Side-chain recognition of an ArnR1-like winged helix domain by a minibinder

The starting design, a 94-residue minibinder, lay against an ArnR1-like winged helix-turn-helix domain-containing protein from an unclassified Caldivirga. All structures and outcomes here were computed, and none was confirmed by experiment.

Target: MANEIPIISRYGARRGRRDRIETVMQILEHLSTGCSRPTRISLELGISYNRLTQVLRSLEELGLVRKDDCGYYVTRNGLMLLDAYRRFRTSLEVYGIKP

Starting design: MSEEVRELLEEFGDYPRVRRLAERVLKSRDPEDAIKYFVLAVLDFMLIRLARDYGVPPDIVLKIYRDLRRNYPDVMGEADFEEFKRELRRVVSQ

Predicted starting complex, target first:
Amino acid sequence: MANEIPIISRYGARRGRRDRIETVMQILEHLSTGCSRPTRISLELGISYNRLTQVLRSLEELGLVRKDDCGYYVTRNGLMLLDAYRRFRTSLEVYGIKP
Amino acid sequence: MSEEVRELLEEFGDYPRVRRLAERVLKSRDPEDAIKYFVLAVLDFMLIRLARDYGVPPDIVLKIYRDLRRNYPDVMGEADFEEFKRELRRVVSQ
């Protein structure tokens, strides 16, 4: 039975480009395992330093991340957003929508 | 709210429901309210894109919305669901 929903090979990454919301989620994913400094985040995620610092400032203003001596870390609210994103991705699999 | 937040919110595009939520983020004085509007804007945006950009049937999009709502009832209220349904109908009728 090939009555399938169109396969989404990479939600949020079209024509090899990453949108800003996907960038936010990747930053939160990275920080969910420990604090990290902007230079490491930039290197690990392949995001230019200037774009990263702009996004990090917006996340800090929204209360999704904070900065201390260790670097940036994700807040409880940042983890809530990340959890919602993870559930969204899981739902894609449940309903046969391939990432 | 700063220029950086405004630039982030521009990613949401021209979906009236989502843009209205983004405006509430910018106008919020209470950080807890701002985060609620932002989370809802992100979820609505991701779900609308499933229908518009990836061809997901709207009944499946609504099932996903309901699943998320069960886990975030304080963020995803009934009025928000009704507004989302209207936006979804508008998007798929184009």

Binder helix 1 ran past the target's R20, I21 and Q54 to L62. Helix 3 covered a largely nonpolar surface including L62, L64, L81, A84 and F88, while helix 4 and the following loop met D83, R87, S91 and Y95. Each mutant carried two binder substitutions and was compared with the current lead, initially this design.

1. The first mutant combined E32Q and D67E. E32 had grazed target N77, and D67 had hydrogen-bonded to target Y95. Should these be adopted, the model indicated, the target would be held far more weakly. E67 bonded to both S91 and Y95, but binder F45 and M46 lost contacts with target I21 and Y11. The local gain may have disturbed the fit elsewhere.

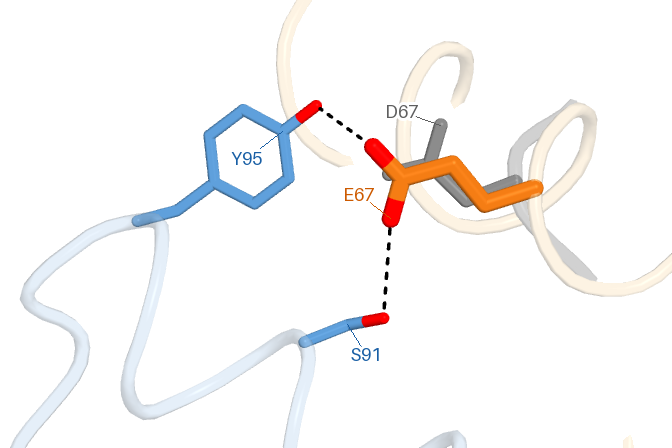
D67E beside target S91 and Y95, with the old side chain gray, the new one orange and target residues blue. Throughout, dashed lines are the polar contacts of just the one model drawn; the text follows the consensus of the predictions, so the two can differ.

2. I60E and N71Q replaced residues that had packed on target Y95 and hydrogen-bonded to target R87, respectively. Predicted affinity fell sharply. The binder shifted, E60 still lay on Y95, and Q71 lost the hydrogen bond. That loss, or the cost of shielding a carboxylate from water, could have been responsible.

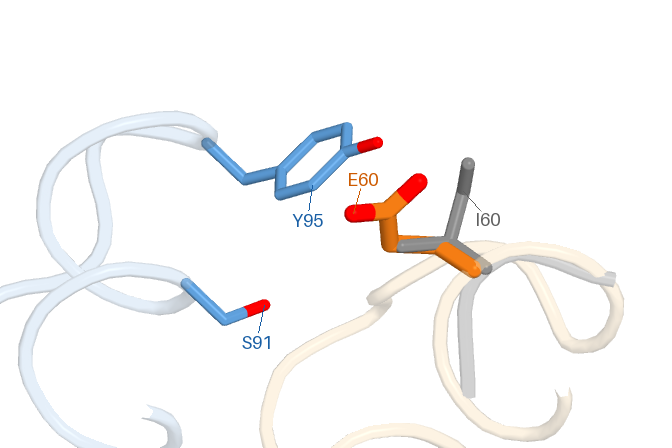
I60E near target S91 and Y95, with the old binder laid onto the new pose.

3. E7D shortened a residue with a backbone hydrogen bond to target R20, and L43W enlarged one resting on target A84. Once these were introduced, the modelled interaction weakened greatly. D7 kept its bond and W43 reached F88, but binder V42 left target L81. The bulky indole may have crowded its helix away.

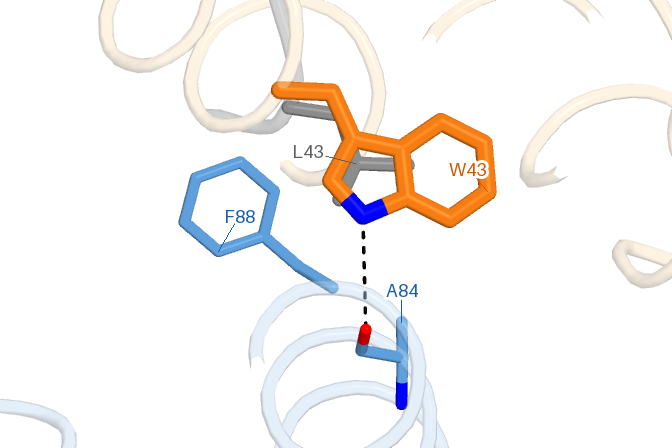
L43W with target A84 and F88.

4. V25L altered a residue just brushing target L62, while I64S removed a side chain packed against target S91 and Y95. So edited, the binder was expected to bind much less strongly. No reliable pose emerged. Serine plausibly left a gap in the nonpolar packing, though leucine might also have strained the fold.

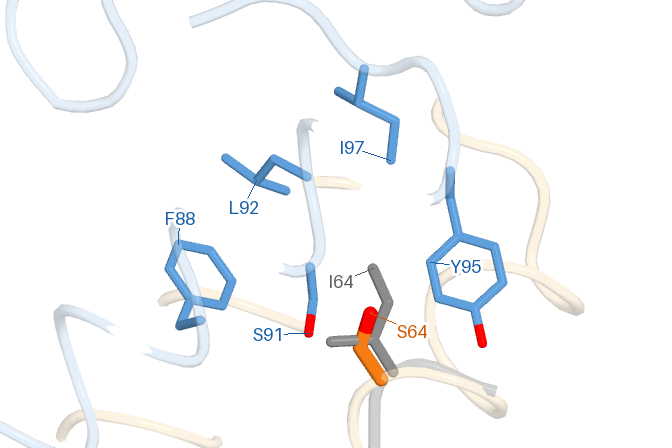
I64S laid onto the earlier pose, near target F88, S91, L92, Y95 and I97.

5. E7D, at the backbone contact with target R20, was next paired with D67N, at the hydrogen bond to target Y95. The predicted hold on the target was far weaker. D7 retained its bond, N67 bonded to S91 instead, and binder M46 and Y54 lost bonds to target Y11 and G12. E7D had now appeared in two large declines, but never alone.

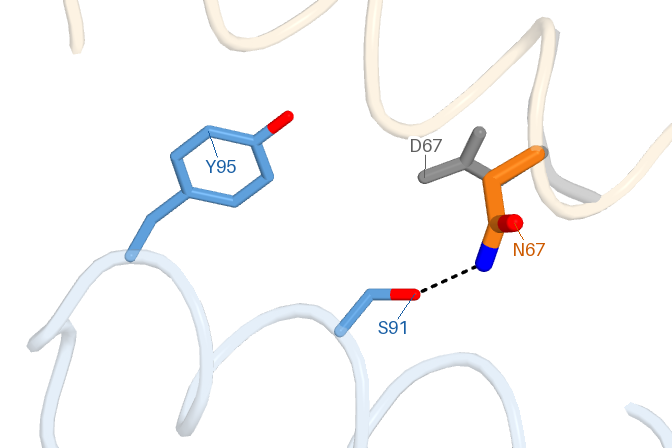
D67N with target S91 and Y95.

6. A34I enlarged a residue lacking steady target contact. Y54R replaced a tyrosine that had packed on target Y11 and hydrogen-bonded to the G12 backbone. Computed affinity rose, and this mutant became the current lead. I34 packed on target L62, while R54 bonded to the backbone of target K98. Added nonpolar contact or a long hydrogen-bond donor, or both, probably outweighed the lost contacts with Y11.

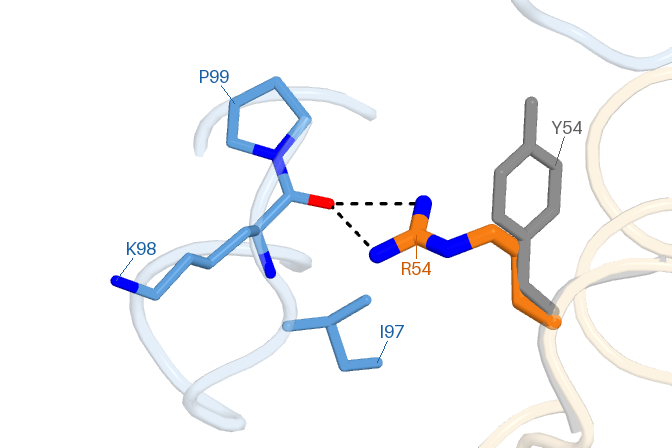
Y54R near target I97, K98 and P99, with the old binder laid onto the new pose.

7. I60L and D67W changed two neighbours of target Y95, one packing and one hydrogen-bonding. With both in place, the modelled interaction persisted about unaltered, and the lead was kept. L60 also reached I97, and W67 spread over T90, S91, V94 and Y95. This packing may have offset the lost bond, suggesting that aspartate was not essential.

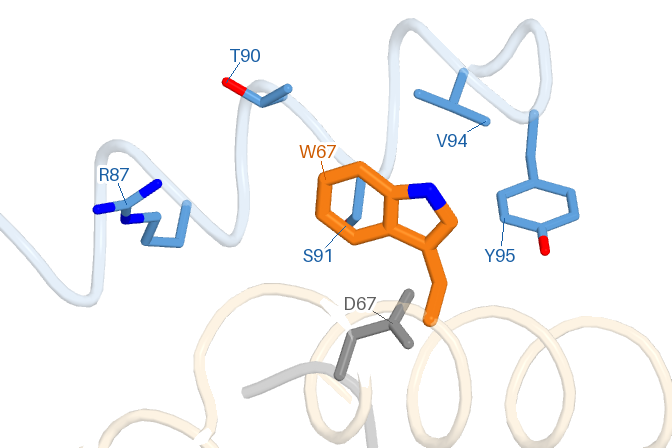
D67W among target R87, T90, S91, V94 and Y95.

8. E4R reversed a charge that had formed a salt bridge with target R57 but also lain near E61. I35V trimmed a residue touching target L64 and N77. The edited binder was predicted to bind about as strongly and was not carried forward. R4 touched Q54 and made a backbone hydrogen bond with S58, while V35 kept only N77. Losing an attraction and a repulsion together may have balanced out.

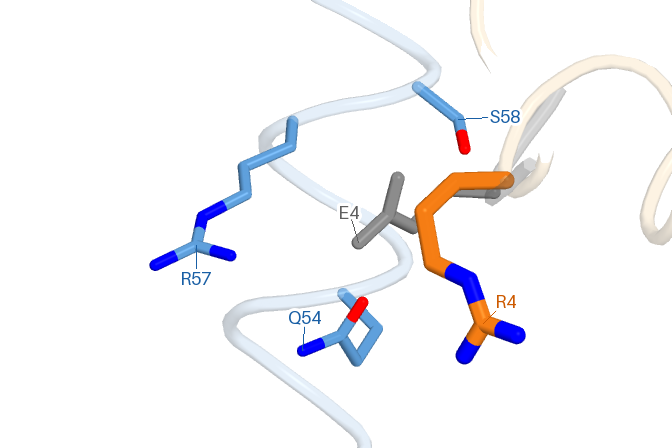
E4R with target Q54, R57 and S58.

9. E11A removed a negative charge near target D19, and L68Y replaced a leucine lying on target R87 and F88. With this pair, the target was expected to be held far more weakly. A11 packed on I21 and Y68 added bonds to the target backbone, but binder N71 and Y72 lost contacts with R87, M80 and D83. The larger ring probably disturbed these neighbours, masking any benefit from charge removal.

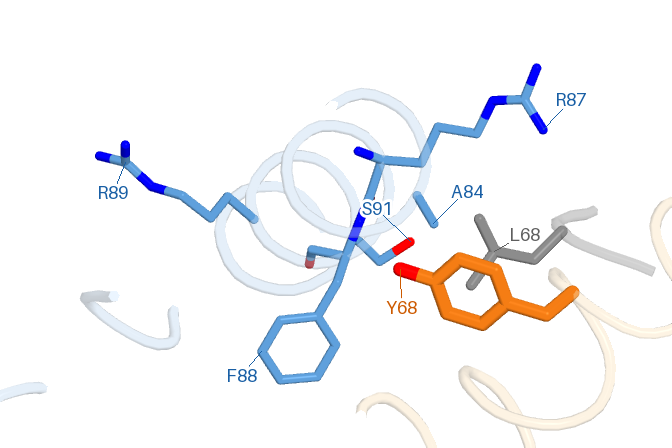
L68Y among target A84, R87, F88, R89 and S91.

10. E11T likewise removed the charge near target D19, while F45L shrank a residue packed on target I21. Predicted affinity went up, making this the current lead. T11 packed on R20, and although L45 only skimmed I21, binder M46 now lay against it. Relief of repulsion was a plausible cause, but could not be separated from the repacking.

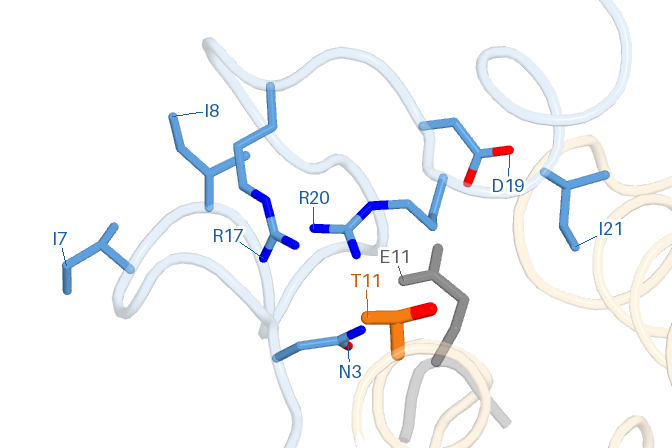
E11T with nearby target residues, including R17, D19, R20 and I21.

11. S2R replaced a serine hydrogen-bonded to target E61 through both side chain and backbone, and V25I enlarged a marginal contact with target L62. Once they were introduced, the computed interaction weakened. R2 scarcely reached E61, and I25 remained marginal. An opposite charge apparently did not make up for two well-placed hydrogen bonds.

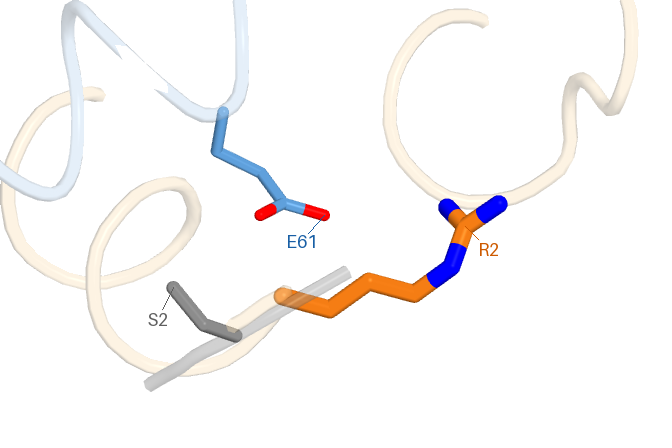
S2R beside target E61.

12. L47D put a charge where leucine had packed on target F88, and D53P changed a helix 3 residue with no steady target contact. This mutant was predicted to bind much less strongly. It had no dependable pose. Burying aspartate is costly and proline interrupts helical hydrogen bonding, so either could have sufficed.

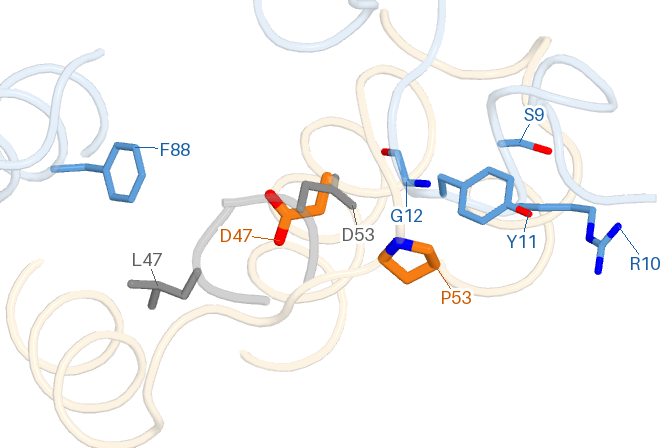
L47D and D53P laid onto the earlier pose, near target S9, R10, Y11, G12 and F88.

13. F12V reduced a side chain on target I21, and L68P replaced the leucine on target R87 and F88. The modelled grip on the target became far weaker. V12 still touched I21, but binder M46 no longer did, and P68 made no steady contact. Together with L68Y, this suggested that position 68 suited a medium-sized, helix-compatible side chain.

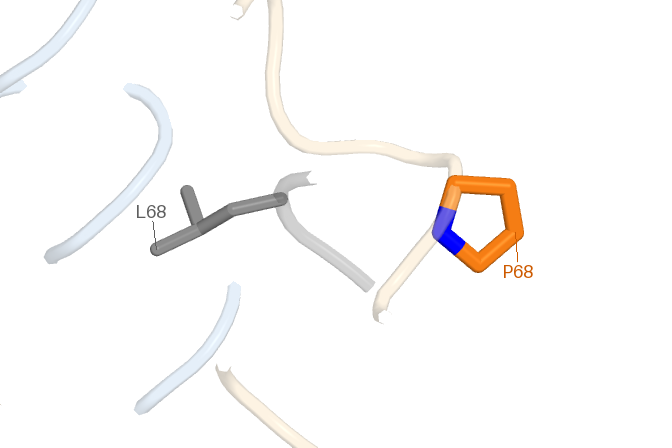
L68P, with the old binder laid onto the new pose and no target residue close enough to be drawn.

14. I34W enlarged a residue that by now only grazed target L62, and I35A shortened its neighbour on target L64 and N77. Computed affinity dropped steeply. W34 found no steady contact and A35 kept only N77. Since V35 had also lost L64 with little effect, further loss of bulk or a poorly accommodated tryptophan seemed likelier causes.

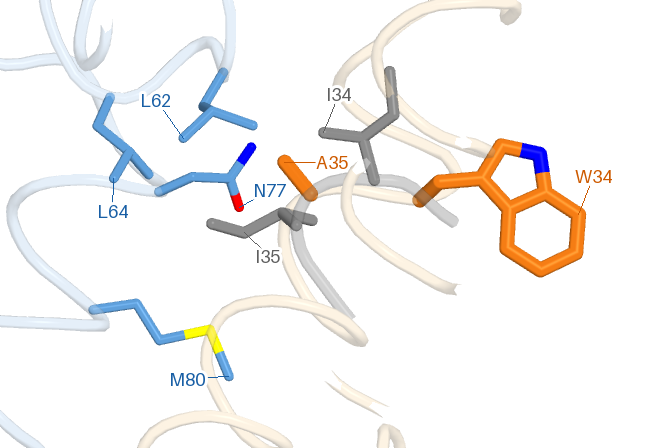
I35A and I34W near target L62, L64, N77 and M80.

15. F12Y and L43Q added polar groups to residues packed on target I21 and A84, respectively. With both introduced, the predicted interaction weakened greatly. The model found no convincing pose. These nonpolar contacts probably offered little compensation for the water that a hydroxyl or amide would surrender.

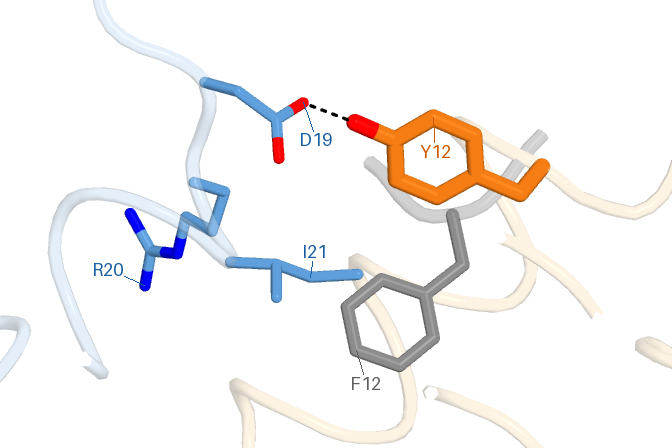
F12Y near target D19, R20 and I21.

16. M1R replaced a methionine on target E61. Y72S removed a ring that had packed on target M80, D83, A84 and R87 and hydrogen-bonded to D83 and the A84 backbone. So edited, the binder was expected to bind about as strongly, and the lead stood. R1 hardly touched E61 and S72 made no steady contact. The contacts did not explain why so much could be lost so cheaply.

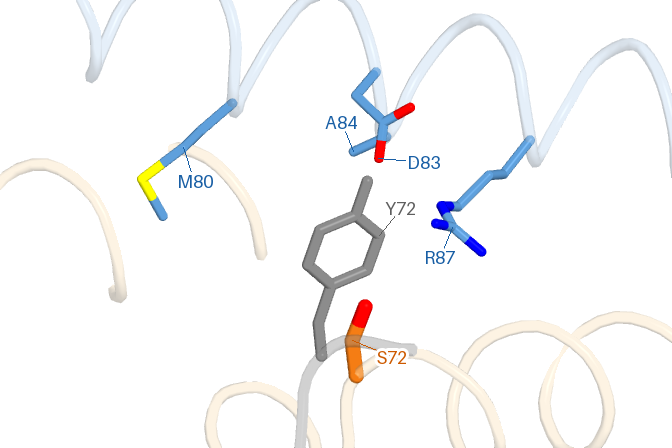
Y72S with target M80, D83, A84 and R87.

The best design overall was mutant 10, carrying E11T, A34I, F45L and Y54R. It had a confidently modelled interface and was predicted to bind better than the start.

Final design: MSEEVRELLETFGDYPRVRRLAERVLKSRDPEDIIKYFVLAVLDLMLIRLARDRGVPPDIVLKIYRDLRRNYPDVMGEADFEEFKRELRRVVSQ

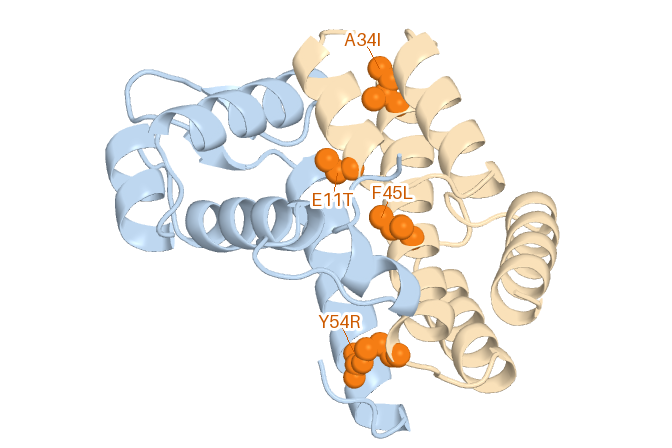
The final complex, with the target pale blue, the binder pale orange and side chains differing from the start as orange spheres.

Because substitutions came in pairs, the preferences of single positions remained inferences. The predictions favored a nonpolar core: binder F12 on target I21, F38, V39 and V42 around L81, L43 on A84, M46, L47, L50 and L68 around F88, and I60 and I64 on Y95. Of these, 38, 39, 42, 46 and 50 were never varied. Around the core, they favored serine at binder position 2 for target E61, neutral threonine at 11 near D19, isoleucine at 34, isoleucine or valine at 35, arginine at 54 for the K98 backbone, and asparagine at 71 for R87. Binder positions 1, 4 and 72 appeared tolerant, and 67 accepted aspartate or tryptophan. The changes to avoid were polar or charged groups in the core, prolines in the interface helices, and large changes of size at 12, 43 or 68, even when these brought new contacts.